# Nanobody design against an archaeal ArsR regulator

A helical tryptophan, surrounded by phenylalanine, methionine and leucine, marks this site on an ArsR-family transcriptional regulator from an uncultured archaeon. The binder was a nanobody (VHH), numbered sequentially along its chain, as was the target. All structures and binding outcomes here were computed, and none was measured.

Target sequence: MRMNSGPLDEDVLVGTRKRIYEYIRKHPGCYFREIARDLKIAHGDLQYNLNRLEKLGYIVSKKKRLFKHFFVNESMNAQDQALMESFSHETEREIIFLLLKGGNLSNNEMSRLLKLSPPTVSWHVKRLLEAGLVERVQDDRNVKFKLSVSPEKVEQFMMQYRAGFFEKLVDRFMDMWMDLSNFKKSDKNDKRD

Starting nanobody: QVQLVETGGGLVQPGGSLRLSCAASGFTEVIILEGWARQVPGKGLEWVSYIFFYLTPFYQDSVKGRFTISRDNAKSTVYLQMNSLKPEDTAVYYCATLTLTGSSLGEIASWGQGTQVTVSS

A model of the two together, with the target as the first chain:
Amino acid sequence: MRMNSGPLDEDVLVGTRKRIYEYIRKHPGCYFREIARDLKIAHGDLQYNLNRLEKLGYIVSKKKRLFKHFFVNESMNAQDQALMESFSHETEREIIFLLLKGGNLSNNEMSRLLKLSPPTVSWHVKRLLEAGLVERVQDDRNVKFKLSVSPEKVEQFMMQYRAGFFEKLVDRFMDMWMDLSNFKKSDKNDKRD
Amino acid sequence: QVQLVETGGGLVQPGGSLRLSCAASGFTEVIILEGWARQVPGKGLEWVSYIFFYLTPFYQDSVKGRFTISRDNAKSTVYLQMNSLKPEDTAVYYCATLTLTGSSLGEIASWGQGTQVTVSS
Repeated sequence: MRMNSGPLDEDVLVGTRKRIYEYIRKHPGCYFREIARDLKIAHGDLQYNLNRLEKLGYIVSKKKRLFKHFFVNESMNAQDQALMESFSHETEREIIFLLLKGGNLSNNEMSRLLKLSPPTVSWHVKRLLEAGLVERVQDDRNVKFKLSVSPEKVEQFMMQYRAGFFEKLVDRFMDMWMDLSNFKKSDKNDKRD
Repeated sequence: QVQLVETGGGLVQPGGSLRLSCAASGFTEVIILEGWARQVPGKGLEWVSYIFFYLTPFYQDSVKGRFTISRDNAKSTVYLQMNSLKPEDTAVYYCATLTLTGSSLGEIASWGQGTQVTVSS
């Protein structure tokens, strides 16, 4: 699953990026120069963060005359925002998928399935807990975790906001059938791992 | 390693019904897609139906309205209810999964041995 791990897999709404988002929330329709001036952010850094916020669906821009004006994406509720942020991080995305399939899992079970150290998994689980996407299950002998969001909500989010990822998975699944046909003809003992 | 076992095939008359089962065992990976394909005599392998994250079904146009895919998570089993069967539905039906491995940066496909469905008078 870790196909798209990159330097921006960390929490999107922290530090400077969070300050920019909150500014836009408080000043709907603001434009670039206002943000840069009021928050004292260098233009390159501001451009980068605005591009990320828009690409991830936190804000939208509308062109009025010659300038872009920025707005919070009003169609994205708090739960969608949490999902969008967590899905930008490969490990948190994979934890969400594991909990969709397996229900309640312990840190050790997730560590084994992801082939990551327990401290690494614990770090990411803590972020999911803070985001309200995961909760602890009451089990005196074993601490386990489950999704706080419904499977339907995660699926709707994937189709609505991560359509490209969903389509890639479907395309891979369709290609698998073609591969299966070729391997079944050429190798009687061949099964895909 | 994921093992898939298909059951429920057989001989049925046109207009009849069959229910195929695909039991999955021996896996520790996250299943993201699970579904059915069929090998029609004289034609290649074609997909029939799949289910995304155990929730949303998708169907090939030729079976839409006649076939229903469903899943029993407690039994790790996917079903294909086939109604209003036609001679052209005659095929070997395979179930398959697409899983994500915990350490893999890719997808793993697994499939079963297949079960024969014959629709004939």

Each step changed the running best and was compared with it.

## 1. V30W and T56K

V30W with T56K was expected to reduce affinity, and the starting design stayed. CDR1 Val30 had rested against target Phe97 and Leu98, while CDR2 Thr56 had hydrogen-bonded to target Glu155. The variant could not be placed reliably, leaving the cause uncertain.

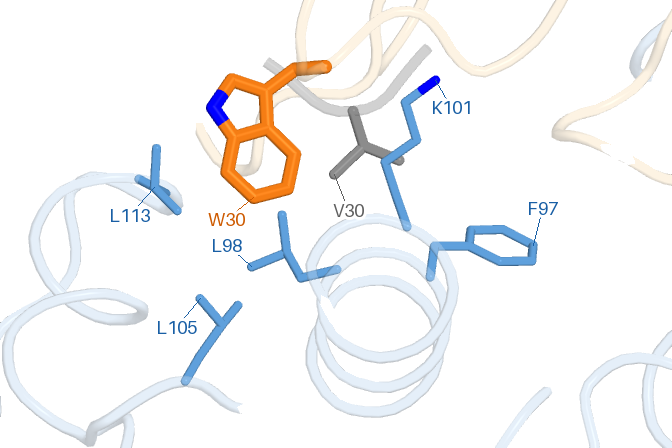
V30W near target Phe97 and Leu98, with the old side chain gray, the new one orange and target residues blue. In every panel, a dashed line is a polar contact in that particular model; the text follows the consensus of the predictions, so the two can differ.

## 2. F53I, T97V and S103D

F53I, T97V and S103D were predicted to be tolerated, without advantage, and were not kept. In CDR2, Ile53 retained target Leu100 but lost Phe97, which binder Ile32 picked up, perhaps compensating. CDR3 positions 97 and 103 only grazed the target before and after.

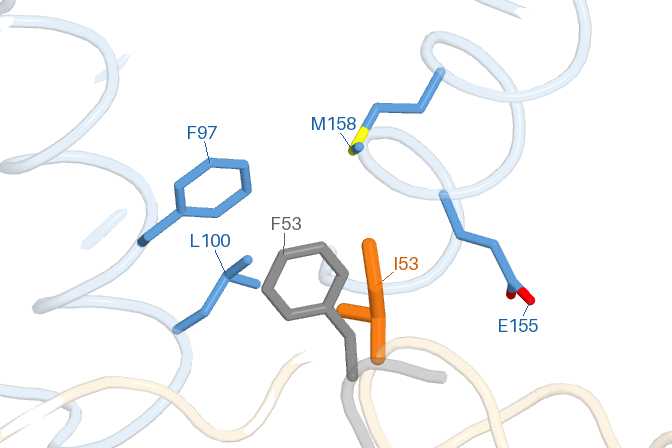
F53I with target Phe97 and Leu100.

## 3. I32V and F53L

I32V with F53L gave a predicted gain and became the running best. Unlike isoleucine, binder Leu53 kept both target Phe97 and Leu100, while CDR1 Val32 exchanged target Leu169 for Phe97. Binder Leu33 also reached target Val170. The smaller hydrophobic pair may have let the loops settle more closely.

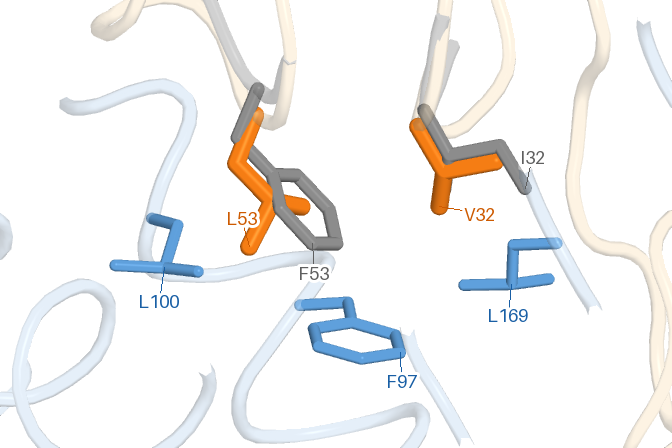
F53L and I32V among target Phe97, Leu100 and Leu169.

## 4. E29L and Y54V

E29L and Y54V were expected to enhance affinity, and both were carried forward. CDR1 Glu29 had only brushed target Lys101, whereas leucine found a nonpolar partner in target Leu113. CDR2 Val54 retained the tyrosine's contacts with target Leu100 and Lys101, adding Pro151 and a backbone hydrogen bond to Glu155. Binder residues 31 and 53 gained backbone bonds to Lys101, suggesting better seating of both loops.

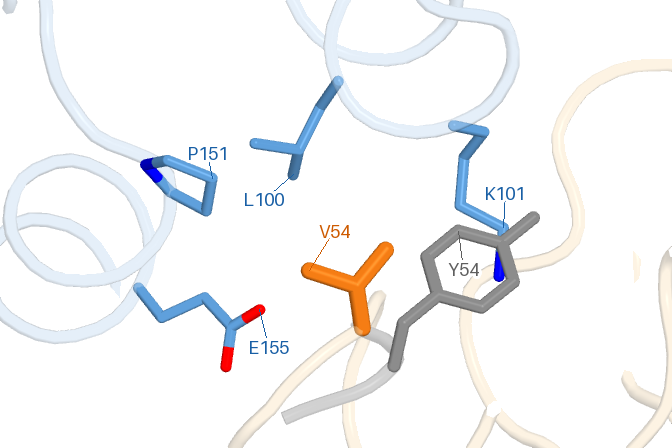
Y54V with target Leu100, Lys101, Pro151 and Glu155.

## 5. T28A and Y50V

T28A with Y50V brought a large predicted loss and was discarded. CDR1 position 28 had no lasting contact in either form. CDR2 Tyr50 had spanned target Val170, Phe173 and Met174, but valine reached only Phe173, probably leaving this hydrophobic patch poorly covered.

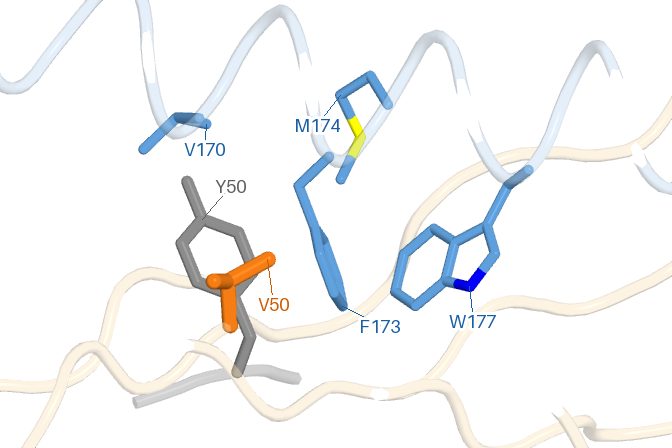
Y50V facing target Val170, Phe173 and Met174.

## 6. L29E and L53F

With L29E and L53F, the modelled interaction got much weaker, and the running best stood. Both changes restored starting residues. Binder Glu29 gave up target Leu113 for a backbone bond to Lys101. Phe53 kept the leucine's nonpolar contacts, but binder residues 53 and 31 lost their backbone bonds to Lys101. Either reversal could have been responsible.

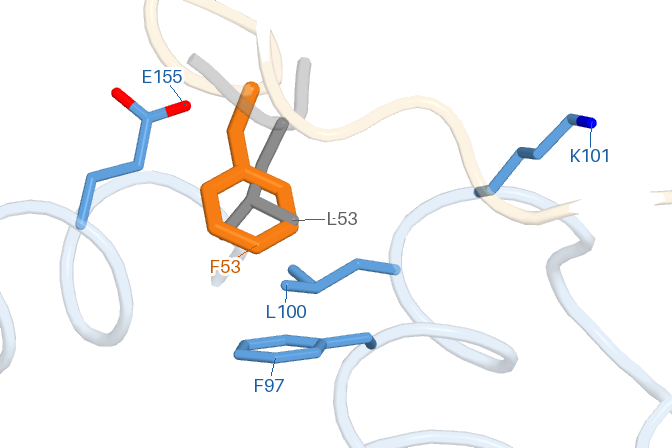
L53F with target Phe97, Leu100, Lys101 and Glu155.

## 7. I31S and E107D

I31S and E107D were predicted to improve binding and entered the running best. CDR1 Ser31 kept the backbone bond to target Lys101 and added a hydrogen bond through its hydroxyl, which isoleucine lacks. In CDR3, Glu107 had by then no stable partner, while Asp107 formed a salt bridge with target Arg172. Either polar pairing may have helped.

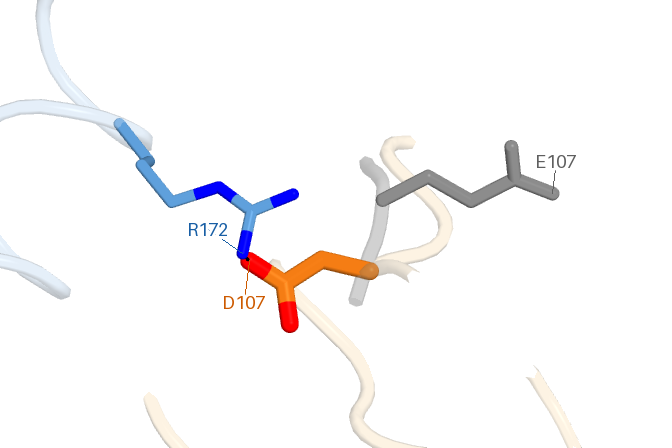
E107D beside target Arg172, with the old binder laid onto the new pose.

## 8. G35N and Y50K

G35N with Y50K was predicted to be highly damaging and was dropped. CDR1 Gly35 had skimmed target Phe173 and Trp177, and asparagine pressed against Phe173. Binder Lys50 lost the tyrosine's hydrophobic contacts, only brushing target Val170, and the pose moved. A charge probably suited this oily patch poorly.

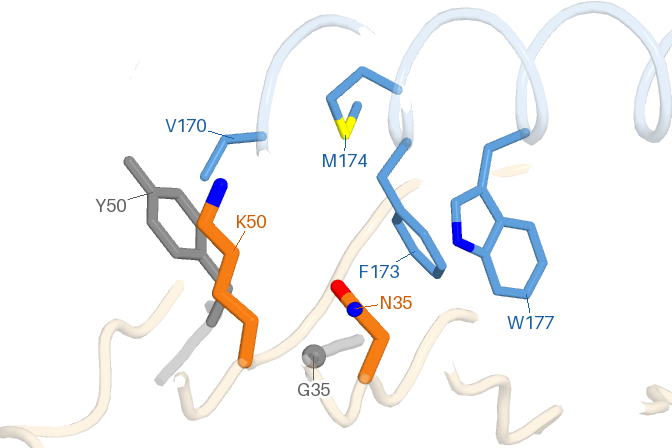
Y50K and G35N near target Val170, Phe173, Met174 and Trp177.

## 9. V54N and L55N

V54N and L55N were expected to reduce affinity sharply, so neither stayed. These CDR2 residues had covered target Leu100, Lys101, Pro151 and Glu152 between them, with backbone bonds to Glu155. No dependable pose emerged, but the polar amides plausibly removed the packing that held this turn in place.

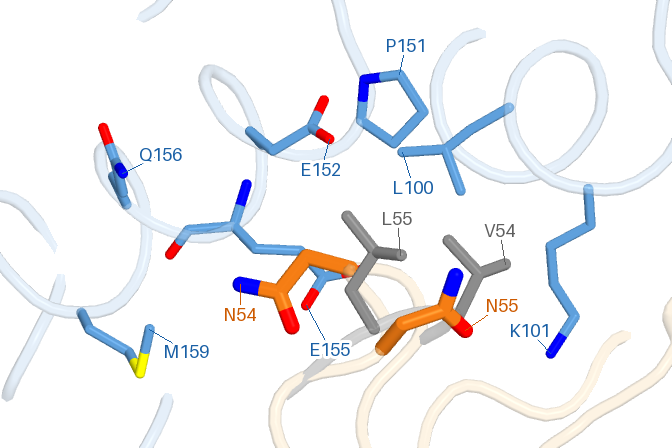
V54N and L55N near target Pro151 and Glu155, with the variant laid onto the earlier design's pose.

## 10. S31I, V54F and T56S

S31I, V54F and T56S produced a large predicted loss and were set aside. Binder Ile31 lost the hydroxyl bond to target Lys101. Phe54 kept target Leu100 and Pro151 but lost Lys101 and Glu155. Ser56 held neither the threonine's bonds to Glu155 nor its contact with target Met159. The binder shifted, possibly because both polar anchors had loosened.

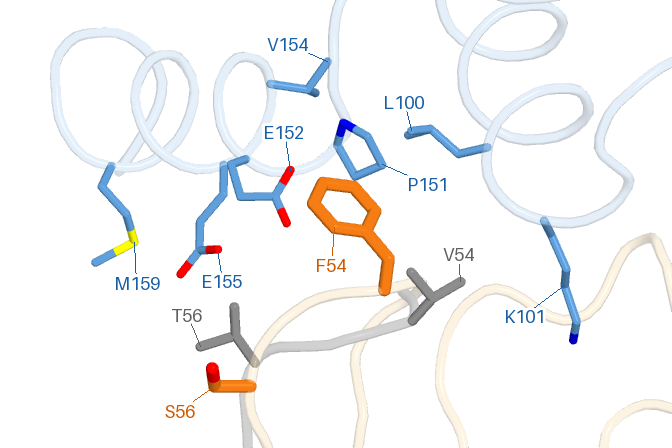
V54F and T56S around target Leu100, Pro151, Glu155 and Met159.

## 11. F27I, L29F and G35P

F27I, L29F and G35P were predicted to impair binding severely, leaving the running best unchanged. In CDR1, position 27 let go of target Lys115, and position 29 of target Leu98, Lys101 and Leu113. Binder Pro35 met target Phe173 while binder Tyr50 lost Phe173 and Met174, suggesting that proline displaced a useful neighbour.

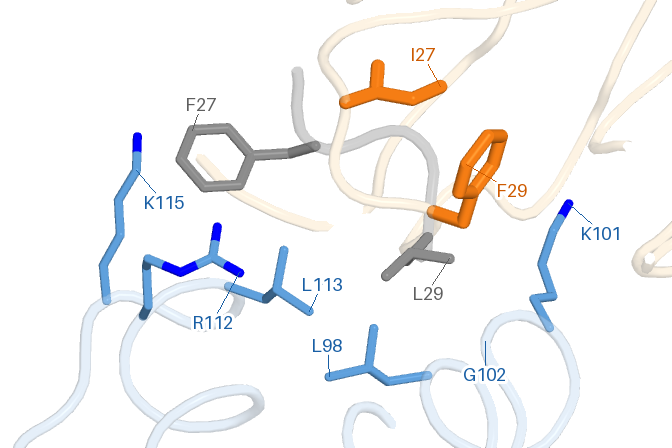
L29F and F27I near target Leu98, Lys101, Leu113 and Lys115.

## 12. F58W and A96I

F58W with A96I made the modelled interaction weaker and was not adopted. CDR2 Trp58 lost the phenylalanine's contact with target Phe166. CDR3 Ala96 had nestled among target Phe173, Met176 and Trp177, but isoleucine kept only Phe173. The pose moved, perhaps because the larger side chains did not fit.

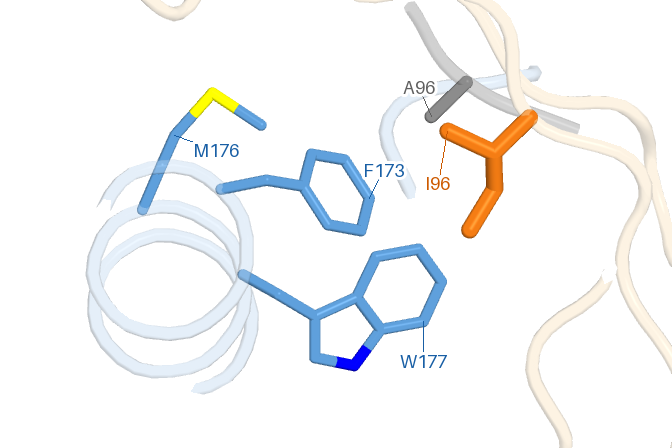
A96I against target Phe173, Met176 and Trp177.

## 13. F27W and G35N

F27W and G35N gave a large predicted loss, and the running best remained. Binder Trp27 did not keep target Lys115. Asn35 again met target Phe173, while binder Val32 lost target Phe97 and Leu169, and binder Leu33 lost Val170. A side chain at 35 may have disturbed the neighbouring CDR1 packing.

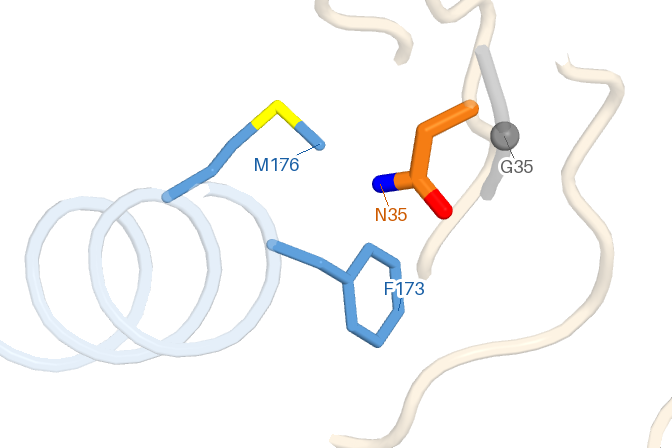
G35N beside target Phe173 and Met176.

## 14. G35Y and F52H

G35Y with F52H was expected to reduce affinity greatly and was rejected. CDR2 Phe52 had lain against target Glu155, Met158 and Phe166, a mostly nonpolar setting for histidine. Tyrosine added bulk where the binder's glycine had skimmed target Phe173 and Trp177. Without a trustworthy pose, both explanations remained tentative.

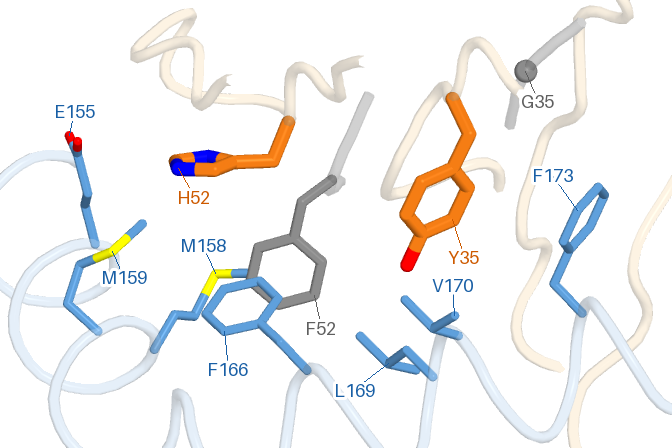
F52H and G35Y near target Met158, Phe166 and Phe173.

## 15. L29F, L100I and G102R

L29F, L100I and G102R left predicted binding about the same and were not retained. Binder Phe29 again lost the leucine's contacts. In CDR3, Ile100 kept target Leu169 and added Phe165. Arg102, replacing a scarcely engaged glycine, gained a salt bridge to target Glu94, a hydrogen bond to Thr91 and contact with Leu116. These gains may have offset the CDR1 loss.

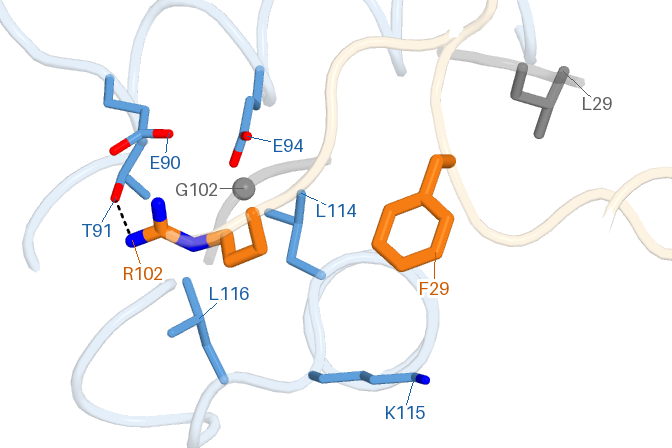
L29F and G102R with target Thr91, Glu94 and Leu116, the old binder laid onto the new pose.

## 16. V30T, P57T and I108F

V30T, P57T and I108F were predicted to be advantageous and were kept. Binder position 30 moved from target Leu98 to Leu113, while binder Thr28 gained a backbone bond to target Lys101 and Leu29 reached target Gly102. CDR2 position 57 and CDR3 position 108 had no lasting contacts before or after, so the contacts could not explain their part.

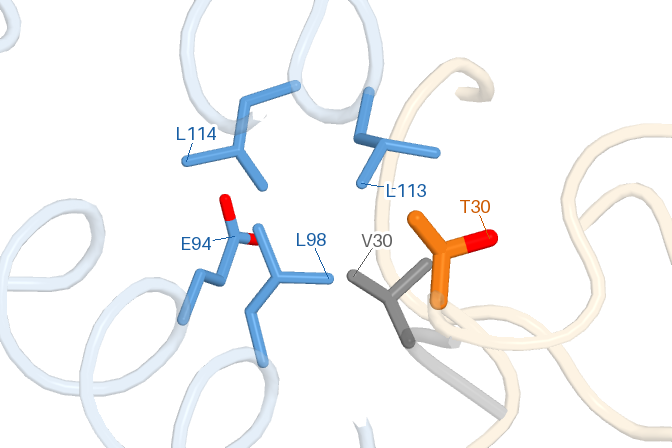
V30T near target Leu98 and Leu113.

## The resulting design

Step 16 gave the overall best, with a confidently modelled interface and much stronger predicted binding than the start. It carried E29L, V30T, I31S, I32V, F53L, Y54V, P57T, E107D and I108F.

Final nanobody: QVQLVETGGGLVQPGGSLRLSCAASGFTLTSVLEGWARQVPGKGLEWVSYIFLVLTTFYQDSVKGRFTISRDNAKSTVYLQMNSLKPEDTAVYYCATLTLTGSSLGDFASWGQGTQVTVSS

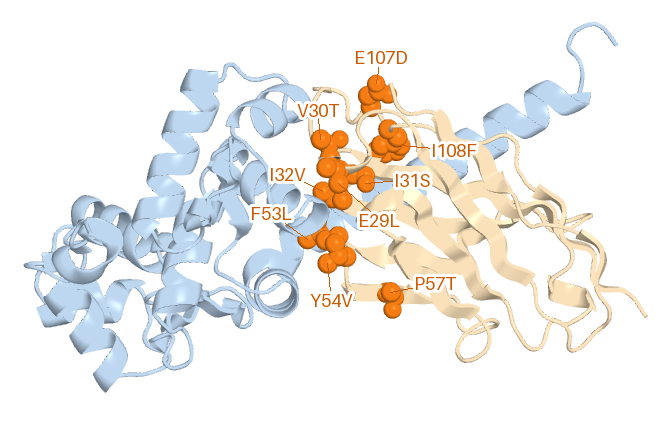
The final complex, with the target pale blue, the binder pale orange and side chains differing from the start as orange spheres.

## What this target wants

Every step combined changes, so individual preferences remained inferences.

The predictions favored broad hydrophobic coverage. Aromatic binder residues 50, 52 and 58 covered the target's Met158, Phe166, Phe173 and Met174, while aliphatic Val32, Leu33 and Leu53 lay along target Phe97, Leu100 and Leu169. Framework Ala37, Leu45, Tyr94 and Trp111, never varied, covered the region of target Trp177 and Leu180.

They also favored polar anchoring. Target Lys101 bonded to the binder's Thr28 backbone, Ser31 and Glu34. Target Glu155 bonded to the backbone of binder residues 54–56 and to the Thr56 hydroxyl, with aliphatic Val54 and Leu55 packed alongside. The Asp107 salt bridge was absent from the final model, making it a less certain feature.

Elsewhere in the binder, the predictions favored phenylalanine at 27, leucine at 29, and little bulk at Gly35 and Ala96. They argued against any tested side chain at 35, valine or lysine at 50, tryptophan at 30, aromatics at 54, and polar replacements at 52, 54 and 55.